User: The target is Antitoxin: MDSKQLLDRITINPEVMIGKPTIRGLRITVEQILKALAAGITVQELLEDYPELEPEDIQAVLLYAAELVSEEQVFEVGTGT

The starting antibody Fv, numbered sequentially along each chain, is: VH: QVQLQESGPGLVKPSETLSLTCTVSGFLSSLALYHWVRQAPGKGLEWLGVINDKGGTRYNTPFTSRLTISVDTSKNQFSLKLSSVTAADTAVYYCAREEMGTFDHWGQGTLVTVSS VL: EIVLTQSPDFQSVTPKEKVTITCRASQSVGKSLHWYQQKPDQSPKLLIKHATVLVSGIPSRFSGSGSGTDFTLTINSLEAEDAATYYCQQISPTSLTFGQGTKLEIK

Predicted structure:
Amino acid sequence: MDSKQLLDRITINPEVMIGKPTIRGLRITVEQILKALAAGITVQELLEDYPELEPEDIQAVLLYAAELVSEEQVFEVGTGT
Amino acid sequence: QVQLQESGPGLVKPSETLSLTCTVSGFLSSLALYHWVRQAPGKGLEWLGVINDKGGTRYNTPFTSRLTISVDTSKNQFSLKLSSVTAADTAVYYCAREEMGTFDHWGQGTLVTVSS
Amino acid sequence: EIVLTQSPDFQSVTPKEKVTITCRASQSVGKSLHWYQQKPDQSPKLLIKHATVLVSGIPSRFSGSGSGTDFTLTINSLEAEDAATYYCQQISPTSLTFGQGTKLEIK
Repeated sequence: MDSKQLLDRITINPEVMIGKPTIRGLRITVEQILKALAAGITVQELLEDYPELEPEDIQAVLLYAAELVSEEQVFEVGTGT
Repeated sequence: QVQLQESGPGLVKPSETLSLTCTVSGFLSSLALYHWVRQAPGKGLEWLGVINDKGGTRYNTPFTSRLTISVDTSKNQFSLKLSSVTAADTAVYYCAREEMGTFDHWGQGTLVTVSS
Repeated sequence: EIVLTQSPDFQSVTPKEKVTITCRASQSVGKSLHWYQQKPDQSPKLLIKHATVLVSGIPSRFSGSGSGTDFTLTINSLEAEDAATYYCQQISPTSLTFGQGTKLEIK
């Protein structure tokens, strides 16, 4: 999967979830998916609970988070933005 | 389990401002959105607006000129003010929490009557 | 604005029968369509999320189907406690609307 094509799945729209990063304009945020995974919810469980999610969306969320962690502006200790 | 509870005056005079508060158990989550919904007697559900934990809001179009929703994270509360009320604003008012695109927690509702 | 039209508005039903309620959206909502049950003097209760997903703790006699514009809530073997008003709901970027409701009563 092309990383550019994966990252295109992440959307920011002021009218959706009040501008938080979301998945393909759905009312599901990147933050929600990351925290669900951190709590031990499996990818399969997410896809079953949210039928509009695709496996590539989970990959996109993880890649987006990895890009944010690698950006120079995140070098302030304790900030995740 | 998250619990929501509405509070405020049950009687409001015409032309005045209806004011309600919803108290959320625990804390206001950054993963959630917090809504106001009302139901006039014998009628269906009508969405009013939404607020997040940072104070960002969106209002249903008919209410944009009269409705203000606000949040106080230190008290785990969000509030509704509806100005210039008429008898048409008589309803049961619910607060509700949205997470992952659904309203999975609702308050018990509070009746507000607009009458002289 | 996306209008949700439920059918029927009212239905008198016999226990153990199959009941079907429909919701038609004026525009496609994908699977972003949810079903609520409301009993007298109670707040709404989420039954089905994302058109087809049964919420944990809801009896398996409830099911949902559809996508796009046409959706169905089914109660396969009606119980007396299922007498209530049922609402569909959609959430779009610019609006959030409920259907007008379907009231089920026991014969």

Model: The structures and binding effects discussed here, however plausible, are computed rather than measured.

User: The first design substitutes light-chain K to D at position 31, in CDR-L1. The lysine lies against target E52 and hydrogen-bonds to it through its backbone. Does this variant outperform the starting design at binding?

Model: No, it is predicted to underperform. The aspartate still touches target E52 but loses the hydrogen bond, and the two negative charges probably repel. The starting sequence remains the working design.

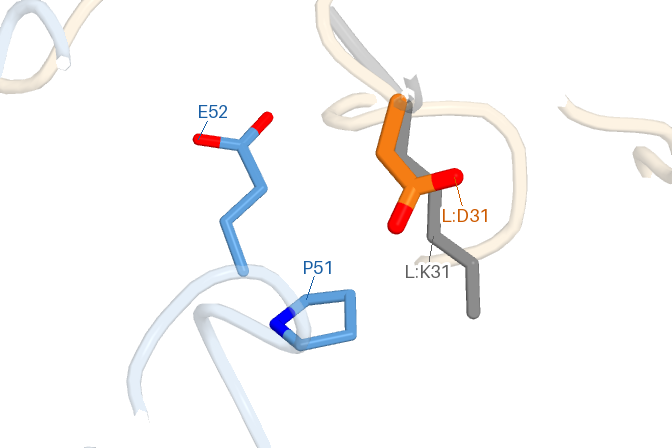
Light-chain K to D at position 31, with the old side chain gray, the new one orange, and target P51 and E52 blue. Each close-up shows one of several predicted models, with close polar atoms joined by dashes; only those that persist from model to model count as bonds in the text.

User: Light-chain K49, in the framework, grazes target D49 and Y50. Is K to Y at position 49 expected to keep, gain or lose binding?

Model: It is likely to lose binding. No reliable bound structure emerges, so the tyrosine's contacts are unknown. A positive charge near target D49 may matter despite the faint contact.

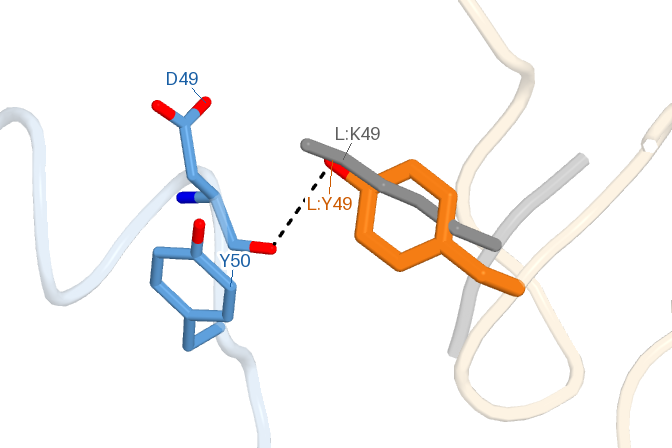
Light-chain K to Y at position 49, beside target D49 and Y50.

User: Light-chain V53, in CDR-L2, rests on target D49 and P51. Tell me whether V to N at position 53 gains or loses affinity.

Model: It loses predicted affinity. The asparagine trades that packing for hydrogen bonds to the backbone of target E48 and D49. These may not repay the cost of taking polar groups out of water.

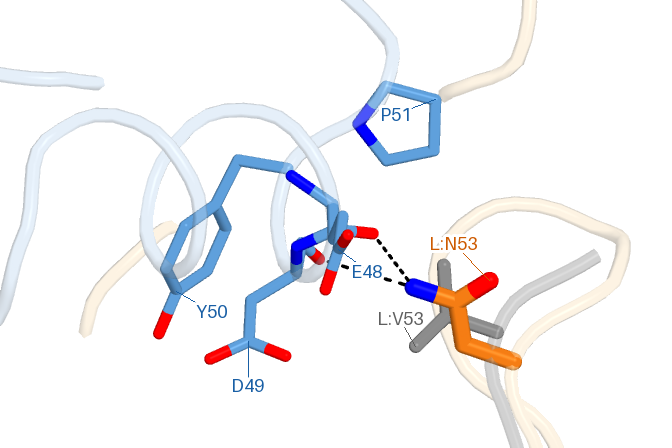
Light-chain V to N at position 53, with target E48, D49, Y50 and P51.

User: Back at light-chain K31, which contacts target E52, is binding preserved, improved or reduced following K to H at position 31?

Model: Preserved, according to the prediction. Histidine keeps the backbone hydrogen bond to target E52 and lies against both P51 and E52, suggesting that a full positive charge is dispensable here. With no clear gain, the working design keeps lysine.

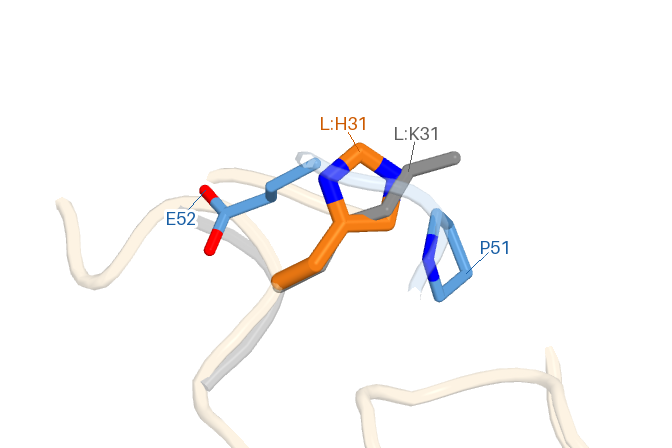
Light-chain K to H at position 31, near target P51 and E52.

User: Heavy-chain S30, in CDR-H1, hydrogen-bonds to target E31 and, through its backbone, to target K20. Does S to K at position 30 reduce affinity?

Model: Yes, computed affinity falls sharply. The antibody cannot be placed on the target with confidence. Lysine may be too long for a site that suits a small hydroxyl, and it would bring positive charge near target K20 and K35.

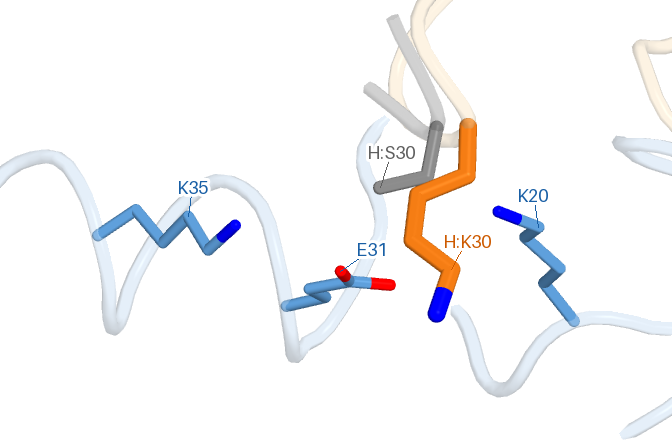
Heavy-chain S to K at position 30, among target K20, E31 and K35.

User: Take two heavy-chain substitutions together: N to V at position 52, in CDR-H2, and G to Y at position 101, in CDR-H3. The asparagine packs against target I18, and the glycine just reaches target R27. Would this variant be preferred over the working design?

Model: No, the working design is predicted to bind far better. The variant has no dependable binding arrangement. A ring replacing glycine could crowd the interface or distort the loop, but neither substitution can be blamed individually.

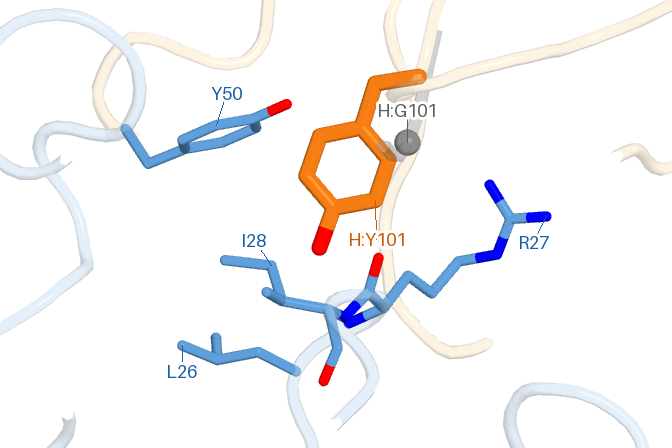
Heavy-chain G to Y at position 101, with target L26, R27, I28 and Y50.

User: Heavy-chain G56, in CDR-H2, brushes target I18. Does G to A at position 56 outperform the working design?

Model: No, they are predicted to perform alike. Alanine makes fuller contact with target I18, but the added methyl group apparently contributes little. Glycine stays.

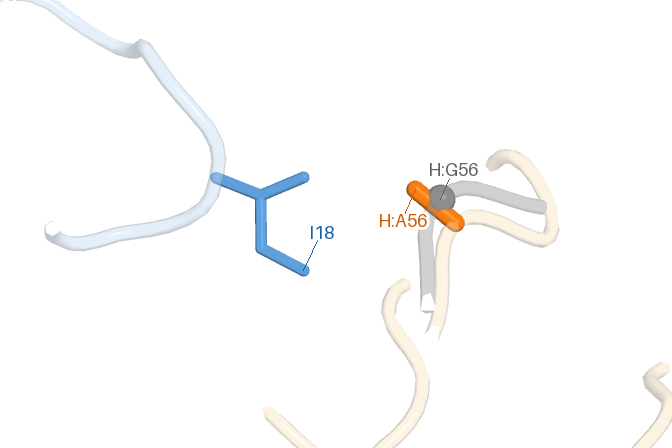
Heavy-chain G to A at position 56, next to target I18.

User: Heavy-chain L31, in CDR-H1, sits against target E31, Q32 and K35, with a backbone hydrogen bond to Q32. Should I expect L to V at position 31 to keep, gain or lose binding?

Model: It is likely to gain binding. Valine retains those contacts, and neighbouring heavy-chain S30 adds a hydrogen bond to target K35. The shorter side chain may let the loop settle better against this helix. The working design takes this substitution.

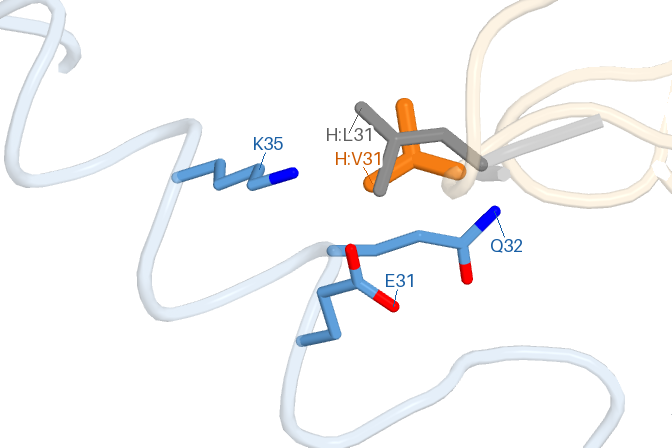
Heavy-chain L to V at position 31, with target E31, Q32 and K35.

User: Light-chain H50, in CDR-L2, leans on target Y50 and P51. Tell me whether H to G at position 50 gains or loses affinity.

Model: It loses affinity in the model. Glycine only skims target P51 and E52. Light-chain K31, S32 and K49 pick up packing against target P51, E52 and Y50 respectively, but K31 loses its backbone hydrogen bond. The neighbours seemingly cannot make up for the missing ring.

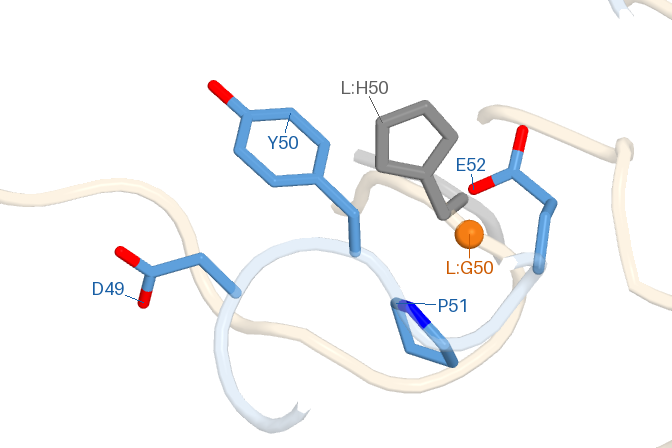
Light-chain H to G at position 50, facing target D49, Y50, P51 and E52.

User: Heavy-chain R58, in CDR-H2, contacts target E15, and light-chain P93, in CDR-L3, contacts target V16. Is binding preserved, improved or reduced following R to K at position 58 together with P to V at position 93?

Model: Predicted binding is preserved. The lysine forms a salt bridge with target E15, while the valine maintains the nonpolar contact with target V16. Both substitutions may be neutral, or their effects may cancel. Neither is carried forward.

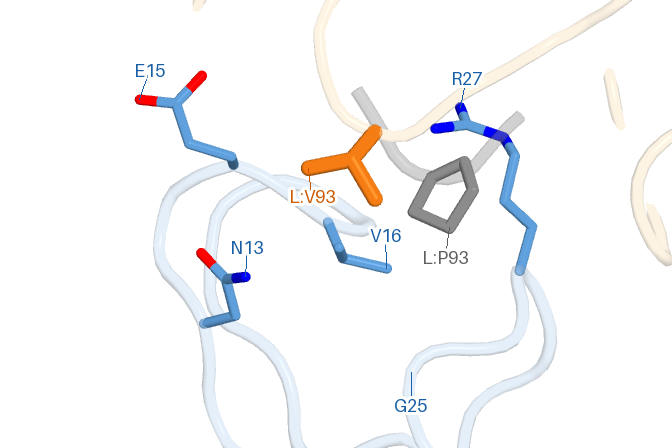
Light-chain P to V at position 93, near target E15, V16 and R27.

User: Heavy-chain L33, in CDR-H1, packs against target M17. Does L to I at position 33 reduce affinity?

Model: Yes, the predicted reduction is large. Isoleucine still meets target M17, heavy-chain D53 gains a salt bridge with target K20, and light-chain K31 gains contact with target P51, so the contacts do not explain the loss. Branching next to the backbone may fit poorly here.

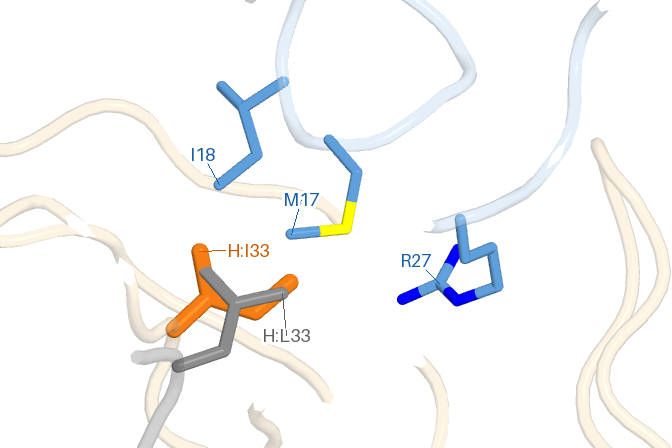
Heavy-chain L to I at position 33, beside target M17, I18 and R27.

User: At that same contact with target M17, would heavy-chain L to T at position 33 be preferred over the working design?

Model: No, the working design is expected to bind much better. Threonine hardly reaches target M17 and R27. Light-chain K49 also loses a salt bridge with target D49, and light-chain P93 loses its packing against target V16. Threonine branches like isoleucine, so both results suggest that leucine's shape matters.

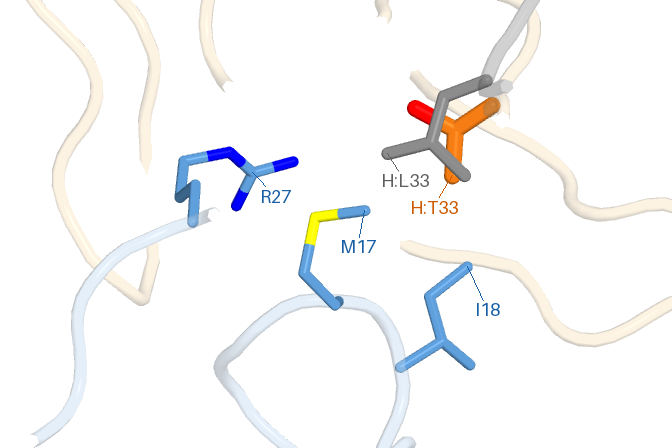
Heavy-chain L to T at position 33, beside target M17, I18 and R27.

User: This design pairs heavy-chain N to V at position 52 with heavy-chain M to V at position 100, in CDR-H3. The asparagine touches target I18, and the methionine touches target I28 and Q32. Does the pair outperform the working design?

Model: No, it underperforms in the prediction. Heavy-chain V52 still contacts target I18, while heavy-chain V100 keeps target I28 and exchanges Q32 for Y50. Methionine's reach or asparagine's polarity could be what is missing.

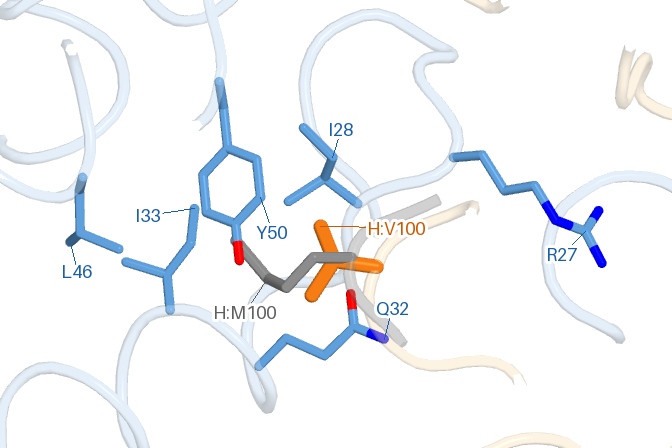
Heavy-chain M to V at position 100, among target I28, Q32 and Y50.

User: Heavy-chain S30 now hydrogen-bonds to target K20, E31 and K35, and light-chain K31 to target E52. Is heavy-chain S to D at position 30, with light-chain K to R at position 31, expected to keep, gain or lose binding?

Model: It is likely to lose a great deal of binding. The modelled complex is too uncertain to show contacts. Aspartate could repel target E31 and cannot donate a hydrogen bond as serine's hydroxyl does, though the arginine may also contribute.

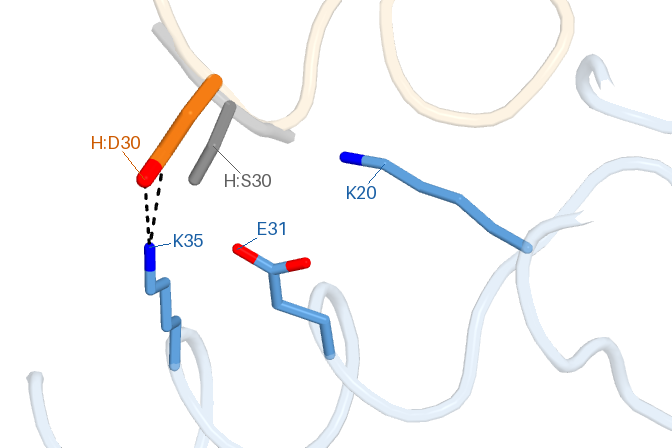
Heavy-chain S to D at position 30, among target K20, E31 and K35.

User: Heavy-chain N52 rests on target I18, and light-chain H50 on target Y50 and P51. Tell me whether N to V at position 52 plus H to V at position 50 gains or loses affinity.

Model: Computed affinity drops steeply, and no trustworthy pose is found. Removing the histidine ring is a plausible cause, given the glycine result there, but the heavy-chain valine is not tested alone and may share responsibility.

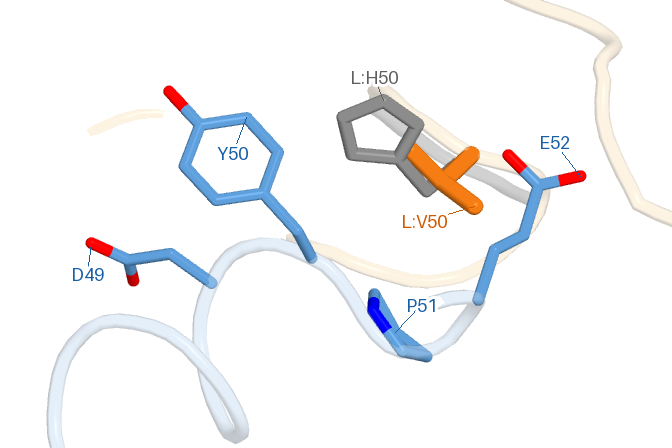
Light-chain H to V at position 50, facing target D49, Y50, P51 and E52.

User: Heavy-chain N52 and R58 contact target I18 and E15 respectively. Is binding preserved, improved or reduced following N to D at position 52 and R to Q at position 58?

Model: Improved, as modelled. The aspartate lies against target I18 and K20 and forms a salt bridge with K20. The glutamine hydrogen-bonds to the backbone of target E15 and also touches I18. Together these probably outweigh the loss of the backbone hydrogen bond from heavy-chain S30 to target K20, though their shares cannot be separated. Both enter the working design.

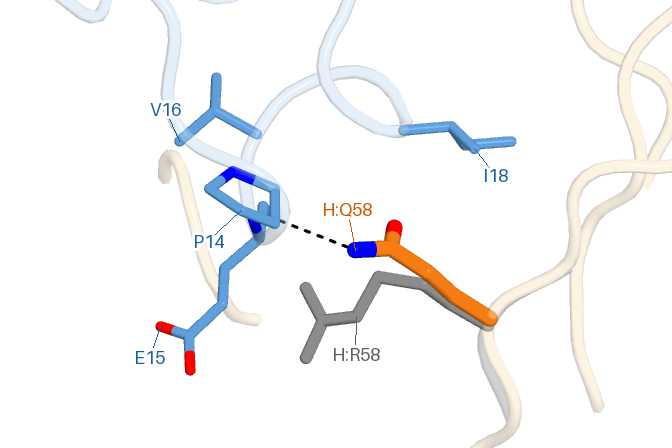
Heavy-chain R to Q at position 58, with target P14, E15, V16 and I18.

User: Heavy-chain E99, in CDR-H3, makes only glancing contact with target Q32. Does E to Y at position 99 reduce affinity?

Model: No, it raises predicted affinity. Tyrosine merely brushes target Q32, A36 and Y50, but heavy-chain G101 gains a backbone-to-backbone hydrogen bond with target R27. Heavy-chain M100 now packs against target Y50, and light-chain K31 against target P51. Heavy-chain E98 loses its packing against target R27, and light-chain K49 its salt bridge with target D49. The benefit may be indirect, with the ring repositioning the loop. Tyrosine joins the working design.

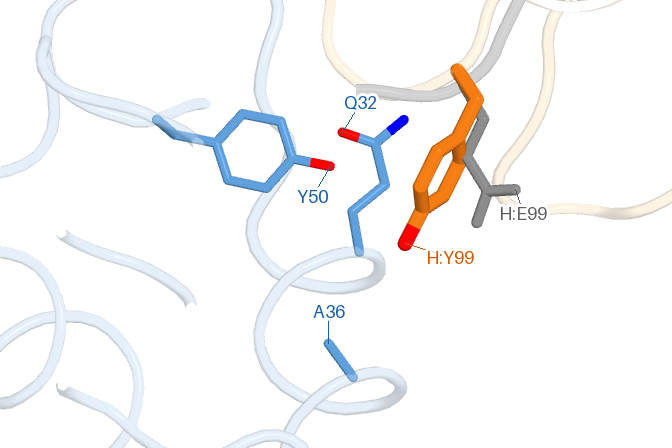
Heavy-chain E to Y at position 99, near target Q32, A36 and Y50.

User: With that tyrosine only lightly touching target Q32, A36 and Y50, would heavy-chain Y to I at position 99 be preferred over the working design?

Model: No, the working design is predicted to bind far better. Isoleucine grazes only target Q32, and light-chain K49 trades packing against target D49 for a salt bridge. These small shifts do not account for so large a loss. The position seems to favor the ring's shape over simply being uncharged.

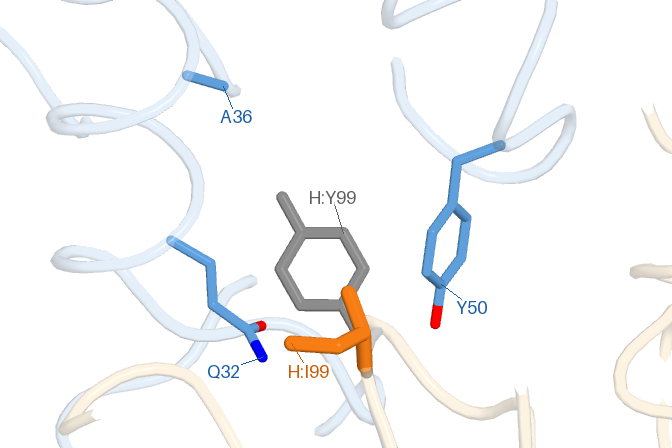
Heavy-chain Y to I at position 99, near target Q32, A36 and Y50.

User: Which design is best overall?

Model: The best carries four heavy-chain substitutions: L to V at position 31, N to D at position 52, R to Q at position 58 and E to Y at position 99. Its interface is modelled with confidence, and it is predicted to bind far better than the start.

Its sequence is: VH: QVQLQESGPGLVKPSETLSLTCTVSGFLSSVALYHWVRQAPGKGLEWLGVIDDKGGTQYNTPFTSRLTISVDTSKNQFSLKLSSVTAADTAVYYCAREYMGTFDHWGQGTLVTVSS VL: EIVLTQSPDFQSVTPKEKVTITCRASQSVGKSLHWYQQKPDQSPKLLIKHATVLVSGIPSRFSGSGSGTDFTLTINSLEAEDAATYYCQQISPTSLTFGQGTKLEIK

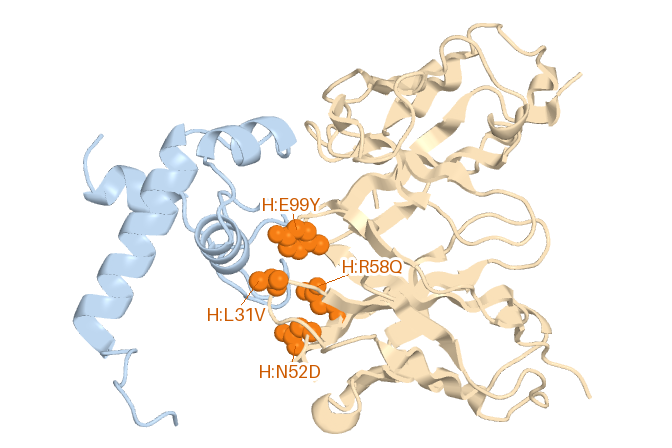
The whole final complex, with the target pale blue, the antibody pale orange, and side chains that differ from the start as orange spheres.

User: What does this target want from a binder?

Model: Against the target helix bearing E31, Q32 and K35, the predictions favor compact side chains: heavy-chain S30 for hydrogen bonds and V31 for packing. Along the target loop from P14 to K20, they favor heavy-chain L33 against target M17, plus the pairing of acidic heavy-chain D52 at target K20 with neutral, polar Q58 at the loop's backbone.

In CDR-H3, heavy-chain E98 and G101 hold target R27 through a salt bridge and a backbone hydrogen bond. Long, flexible M100 covers target I28, Q32 and Y50, with aromatic heavy-chain Y99 beside it. Across target D49 to E52, the predictions favor light-chain K49, the ring of H50, nonpolar V53, and lysine or histidine at position 31.

They disfavor an acid at light-chain position 31, lysine and possibly aspartate at heavy-chain position 30, branching next to the backbone at heavy-chain position 33, and removing the ring at light-chain position 50 or heavy-chain position 99. An added hydrogen bond or salt bridge does not by itself ensure better predicted binding.